# Minibinder design review: SpoIIAA-like protein

The target was a SpoIIAA-like protein from Boseongicola.

Target sequence: MFTLDCDAGGFVRLNIGGKIDEAEMKAGLEEFLKIVQAADKTDFLYTIKDFEFPALQAIAVEFGYLPRLFASLPKIGKVAVVADQVWLRKAADIEGMLIPGLTIETFPPDAEDDAKAWLTGTA

Starting binder: QTVVEKLMEAYERYIDETIEELFEAMADVVLDEIRERLSEDEDGDEDEEELRFAAFAIVFGPFPFYAQ

Modelled complex:
Amino acid sequence: MFTLDCDAGGFVRLNIGGKIDEAEMKAGLEEFLKIVQAADKTDFLYTIKDFEFPALQAIAVEFGYLPRLFASLPKIGKVAVVADQVWLRKAADIEGMLIPGLTIETFPPDAEDDAKAWLTGTA
Amino acid sequence: QTVVEKLMEAYERYIDETIEELFEAMADVVLDEIRERLSEDEDGDEDEEELRFAAFAIVFGPFPFYAQ
Repeated sequence: MFTLDCDAGGFVRLNIGGKIDEAEMKAGLEEFLKIVQAADKTDFLYTIKDFEFPALQAIAVEFGYLPRLFASLPKIGKVAVVADQVWLRKAADIEGMLIPGLTIETFPPDAEDDAKAWLTGTA
Repeated sequence: QTVVEKLMEAYERYIDETIEELFEAMADVVLDEIRERLSEDEDGDEDEEELRFAAFAIVFGPFPFYAQ
């Protein structure tokens, strides 16, 4: 699953889960780029549940988007990651450490309200 | 050189190779950066499998782009 929904709070919910296939990857990345390109800055709530590593063919679809994805980095604001798997939260924390200018905070699956509060500046 | 710049260099160098070679080249960039930072900080219980999953998740996981 790879879908996006605009939230009334002014951030985009990005829903990730299971094993993303080629069609889901293409549709999700096109929508992501459409949303990011339409605004100066976009904050995200990433909700990740039951994530499974995609097949190489789905990853190849993502690679086709990488130049545009890298070009979109300046338009990405705060990113809250709500994930059920500890290794994903750890990976997201490391990524925020490695990439300058990227603001990531991770949350366990029962703390989605805390994640939303952080995104809206009320935490 | 930032990790984003290293990733783009690997992408440009390996884009014409097989998808497996491109994936491995980009994952290696991230894994090397993690090892450098974790080795400098704390070594004991970090294992190779966990580091590999972290590198994989950063480059190819559920964070397809705000995260690269």

All structures and outcomes here were computed, not measured.

## Helix 3 and the tail

Consider p.Thr2Trp, p.Leu7Lys and p.Phe56Trp, which together worsened predicted binding relative to the starting binder. The substitutions lay in its N-terminal loop, helix 1 and helix 3. Neither design settled into a reliable pose, so contacts could not explain the difference. The starting binder remained the running best.

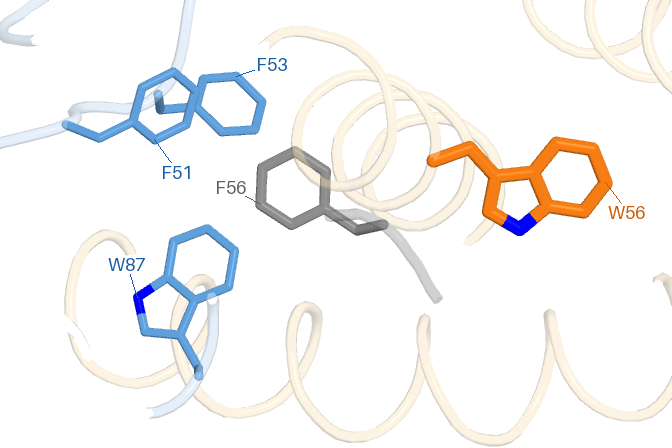
The p.Phe56Trp substitution near target Phe51, Phe53 and Trp87, with the old side chain gray, the new one orange and target residues blue. Here and below, any dashes link polar atoms that lie close in one sampled model; a bond that most other predictions lack is treated as absent in the text.

Scoring of p.Arg37Lys, p.Glu46Met, p.Phe65Pro and p.Tyr66Val placed predicted binding above the running best, and all were carried forward. A credible pose emerged, with Lys37 in helix 2 against target Leu98 and loop residue Met46 against target Ile94. In the C-terminal tail, Pro65 met target Ile48 and Val66 met target Phe51. Smaller tail residues may have fitted this hydrophobic surface more easily, though no substitution was isolated.

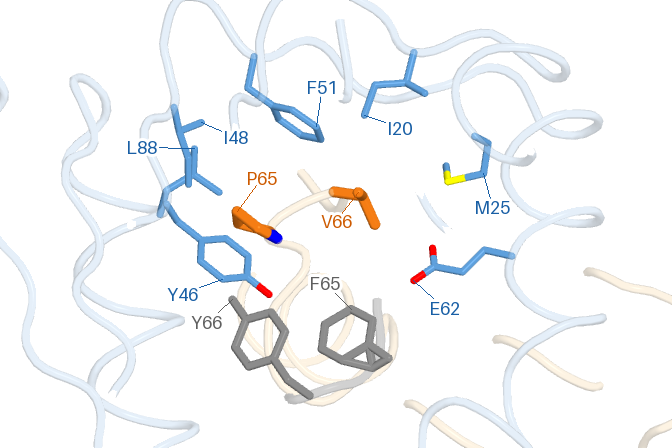
The p.Phe65Pro and p.Tyr66Val substitutions near target Tyr46, Ile48 and Phe51, with the old binder laid onto the new pose.

## The helical face

Against the running best, p.Tyr11Thr, p.Leu22Arg and p.Ala54Trp likely lost heavily on predicted binding, and no dependable pose remained. Tyr11 in helix 1 had hydrogen-bonded to the backbone of target Phe63 and rested on target Leu66 and Pro67, while Leu22 in helix 2 had covered that same phenylalanine. Threonine probably lacked the reach, and arginine brought charge to a nonpolar patch. Tryptophan may also have crowded helix 3, where Ala54 had grazed target Ala91 and Ile94.

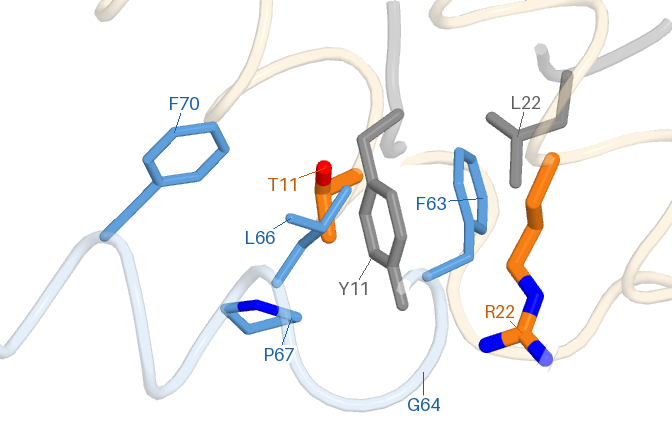
The p.Tyr11Thr and p.Leu22Arg substitutions beside target Phe63, Leu66 and Pro67.

The variant with p.Tyr11Val, p.Ile34Met and p.Ala67Phe was predicted to bind far less tightly than the running best, again without a reliable pose. Valine could not supply Tyr11's side-chain hydrogen bond. Ile34 in helix 2 had leaned on target Ile94, and Ala67 in the tail had only brushed target Phe51, Phe53, Trp87 and Leu88. Shortening position 11 was a recurring suspect, but flexible methionine or bulky phenylalanine could have contributed.

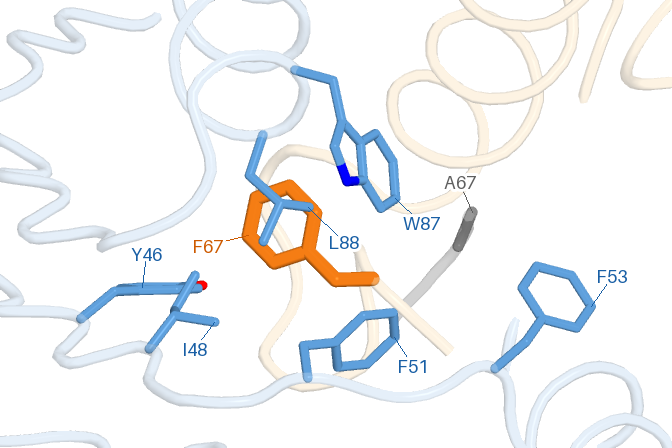
The p.Ala67Phe substitution near target Phe51, Phe53, Trp87 and Leu88.

Consider p.Val3His, p.Lys37Leu, p.Ala54Gly and p.Ala67Val, which greatly worsened predicted binding. The pose became uncertain. Val3 in helix 1 had sat against target Leu98 and Ile99, a greasy site perhaps ill suited to polar histidine. Lys37 had also touched target Leu98, whereas both alanines had made only glancing contacts. The cause could not be assigned to one substitution.

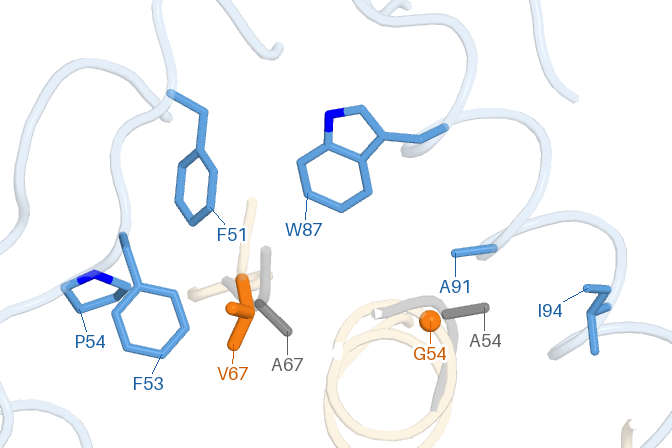
The p.Ala67Val and p.Ala54Gly substitutions near target Phe51, Trp87, Ala91 and Ile94.

Scoring of p.Leu7Val with p.Ala54Gly put predicted binding level with the running best, which was retained. Val7 in helix 1 kept leucine's contact with target Phe70, and Gly54 still skimmed target Ala91. The pose shifted, moving Met46 from target Ile94 to Lys90. Glycine alone therefore seemed unlikely to explain the preceding loss.

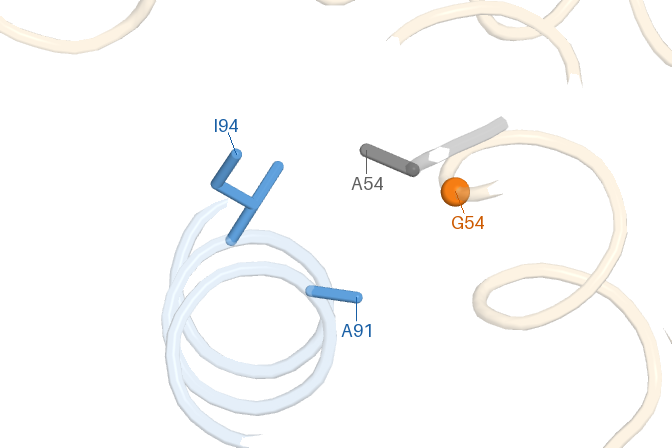
The p.Ala54Gly substitution beside target Ala91 and Ile94.

Against the running best, p.Ile19Val, p.Lys37Arg, p.Met46Glu and p.Pro64Gly likely tied on predicted binding and were not kept. In a shifted pose, Val19 in helix 2 preserved contacts with target Leu56, Ala60 and Phe63. Arg37 added hydrogen bonds to the backbone of target Met97 and Leu98, while Glu46 gave up methionine's contact with target Ile94. Position 64 in the tail stayed marginal. Gains and losses may have cancelled.

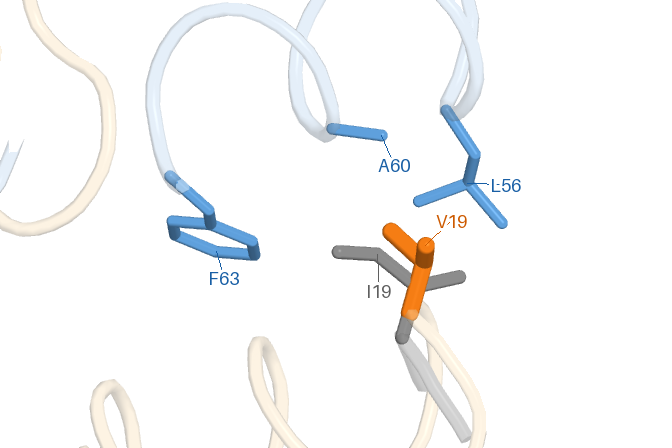
The p.Ile19Val substitution against target Leu56, Ala60 and Phe63.

The variant with p.Ile19Thr and p.Phe23Leu, both in helix 2, was predicted to bind more tightly and became the running best. Thr19 kept isoleucine's partners and added target Ile59. Leu23 stayed on target Phe63 but let go of target Phe53, which binder Phe53 and Phe60 picked up as the pose shifted. The smaller side chains may have allowed the helices to seat better.

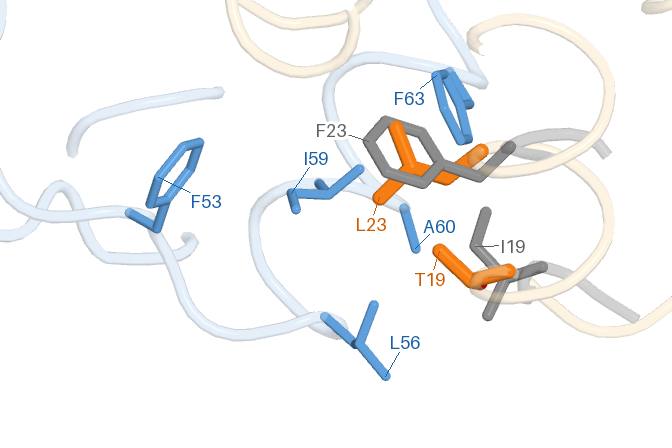
The p.Ile19Thr and p.Phe23Leu substitutions among target Phe53, Leu56, Ile59, Ala60 and Phe63.

## The tail and its neighbouring helices

Consider p.Ala54Pro with p.Pro65Glu, which worsened predicted binding. Pro65, by then resting on target Phe32 and Leu69, gave way to a glutamate with no lasting contact. Binder Phe63 also lost target Leu88, and Pro64 lost target Val79. A charge probably suited this hydrophobic site poorly, although Pro54, still touching target Ala91, could have strained helix 3.

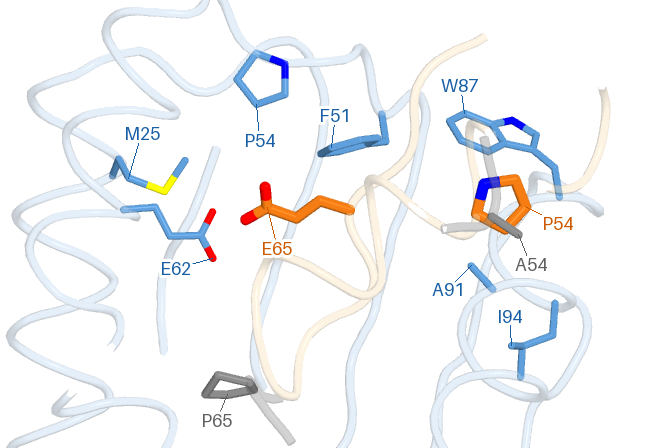
The p.Pro65Glu and p.Ala54Pro substitutions near target Phe51, Glu62, Trp87 and Ala91, with the old binder laid onto the new pose.

Scoring of p.Val30Ala, p.Phe60Gly, p.Phe63Leu and p.Pro64Gly left predicted binding level with the running best, so none was adopted. Phe60 in helix 3 had covered target Phe51, Phe53, Pro54 and Ile59. In the tail, binder Phe63 had reached target Ile48, Leu88 and their neighbours, and Pro64 had met target Tyr46 and Val79. Their replacements made only faint contacts, and Ala30 lost valine's light touch on target Leu98. New contacts, including Met8 with target Pro67, may have compensated, but the large rings appeared dispensable.

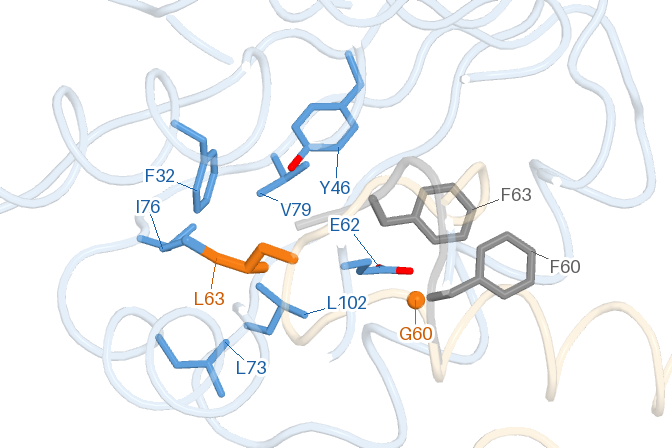
The p.Phe63Leu and p.Phe60Gly substitutions near target Tyr46, Glu62 and Val79, with the old binder laid onto the new pose.

Against the running best, p.Glu20Lys, p.Ile34Asp and p.Ala54Glu likely lost by a wide margin on predicted binding. No trustworthy pose survived. Ile34 and Ala54 had contacted target Ile94 and Ala91 respectively, so acids there plausibly faced the cost of burying charge against a nonpolar helix. The charge reversal at position 20, beside target Leu56, could not be judged separately.

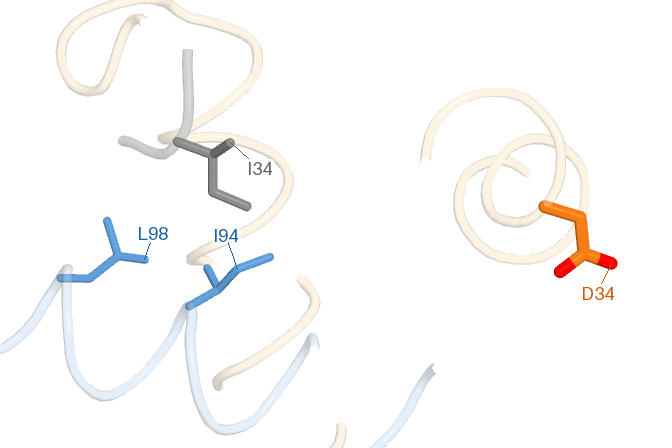
The p.Ile34Asp substitution beside target Ile94 and Leu98, with the variant laid onto the earlier design's pose.

The variant with p.Tyr11Val, p.Leu23Ile, p.Pro64Met and p.Pro65Ile was predicted to bind much less tightly than the running best, with no convincing pose. Tyr11's hydrogen bond was removed again, and a beta-branched residue replaced Leu23 against target Phe63. Losing both prolines may also have loosened the tail where it had met target Tyr46, Val79, Phe32 and Leu69.

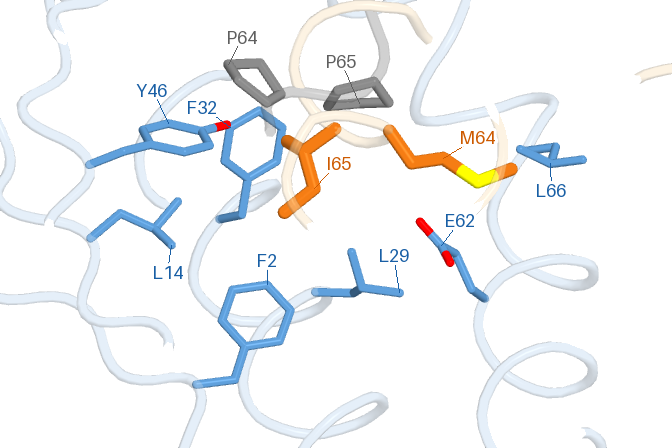
The p.Pro65Ile and p.Pro64Met substitutions near target Phe32, Tyr46 and Leu66.

## The aromatic positions

Consider p.Phe53Leu, p.Phe56Leu and p.Ala67Ser, which left predicted binding about unchanged and were set aside. Both leucines in helix 3 maintained contact with target Phe53, and Leu53 added target Trp87, suggesting that aliphatic side chains sufficed. Ser67 lost alanine's backbone hydrogen bond to target Glu95 without an evident net cost.

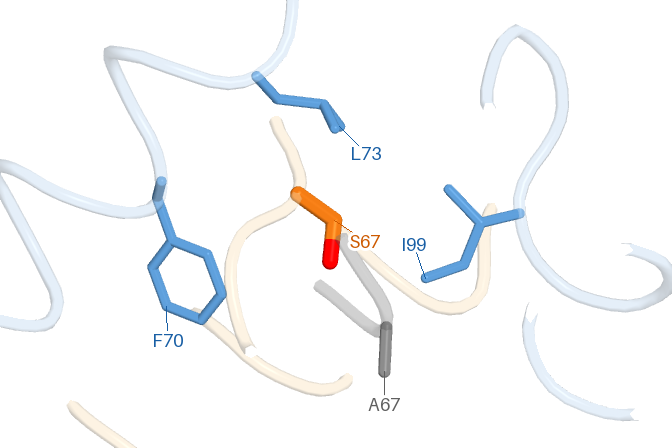
The p.Ala67Ser substitution near target Phe70, Leu73 and Ile99, with the old binder laid onto the new pose.

Scoring of p.Tyr11Trp with p.Phe53Leu placed predicted binding alongside the running best, which stood. Trp11 preserved the hydrogen bond to the backbone of target Phe63 and the contacts with target Leu66 and Pro67. Leu53 again reached target Trp87. Unlike threonine and valine, tryptophan offered both a large ring and a distant donor, which may explain its acceptance.

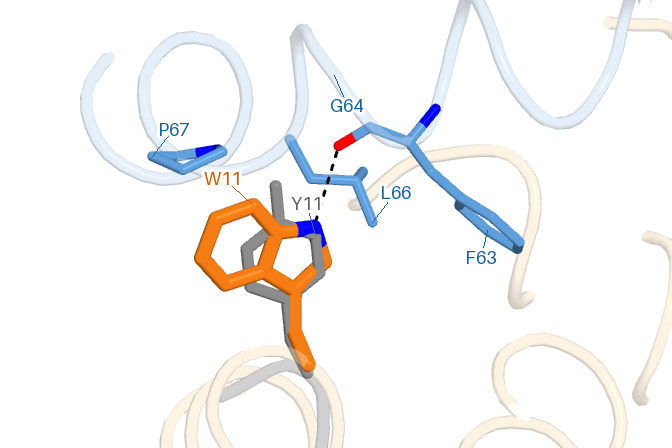
The p.Tyr11Trp substitution beside target Phe63, Leu66 and Pro67.

Against the running best, p.Ala54Ile with p.Phe60Ala likely won on predicted binding, and both were carried forward. Ile54 stayed on target Ala91 with a larger nonpolar surface, while Ala60 retained only target Ile59 from phenylalanine's partners. Binder Glu50 gained a salt bridge with target Lys90, and binder Phe53 reached target Trp87. Redistributing bulk along helix 3 may have improved its fit.

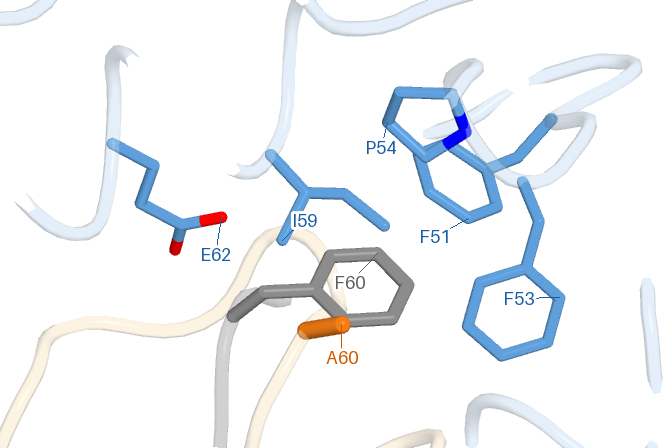
The p.Phe60Ala substitution near target Phe51, Phe53, Pro54 and Ile59.

The variant with p.Phe53Met, p.Phe56Arg and p.Phe63Gly was predicted to bind more tightly and became the running best. Met53 kept target Trp87 but released target Phe53. Arg56 lay against that target ring, which Phe56 had only grazed, possibly favored by a cation–π interaction. Gly63 surrendered contacts with target Leu88, Ala91 and Ala92, while Pro65 gained target Ile76. Glycine may have freed the tail to settle, though the contributions were not separated.

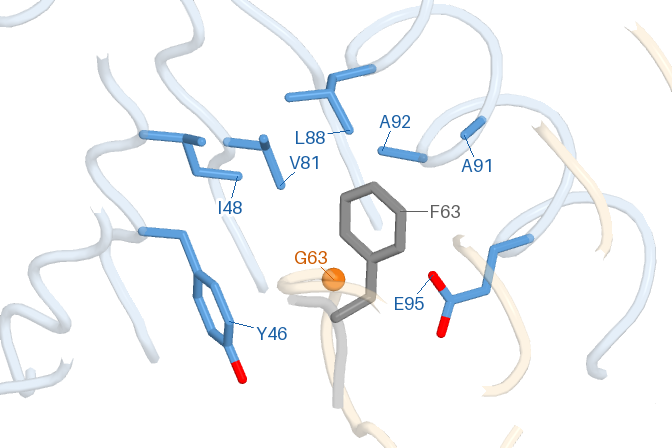
The p.Phe63Gly substitution near target Tyr46, Leu88, Ala91, Ala92 and Glu95.

## What the target wants

That design was the overall best, with a confidently modelled interface and predicted binding far better than at the start.

Final binder: QTVVEKLMEAYERYIDETTEELLEAMADVVLDEIREKLSEDEDGDMDEEELRMIARAIVAGPGPPVAQ

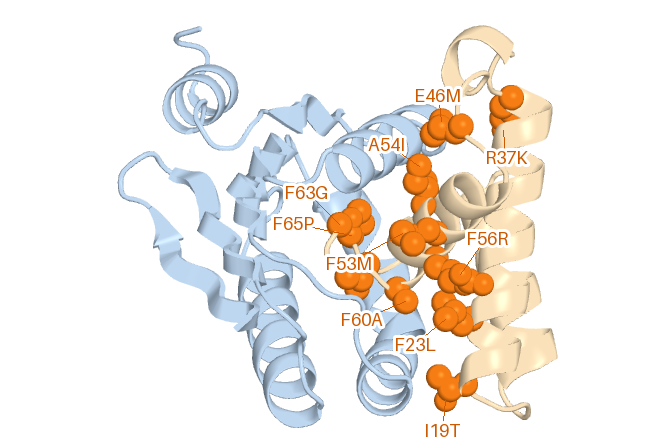
The final complex, with the target pale blue, the binder pale orange and side chains that differ from the start as orange spheres.

The predictions favored a broad, mostly hydrophobic interface built from modest side chains. Binder position 11 appeared to need an aromatic donor, tyrosine or tryptophan, able to reach the backbone of target Phe63. Thr19, Leu22 and Leu23 surrounded that target ring, while aliphatic residues at binder positions 3, 4, 7 and 8 covered target Phe70, Leu73, Leu98 and Ile99.

Binder Ile34, Ile54 and Ile58 supplied nonpolar contacts along the target helix bearing Ala91 and Ile94. Met53 met target Trp87, and the favored designs accommodated charge where it had a partner: Glu50 with target Lys90 and Arg56 with target Phe53. In the tail, prolines at 62, 64 and 65 lay against hydrophobic target residues including Ile48, Val79 and Ile76, with alanine at 60 and glycine at 63 in place of phenylalanines.

The predictions disfavored designs with short side chains at binder position 11, charges at 22, 34, 54 or 65, or larger residues at 67. Those substitutions always came in combination, so each warning remained an inference.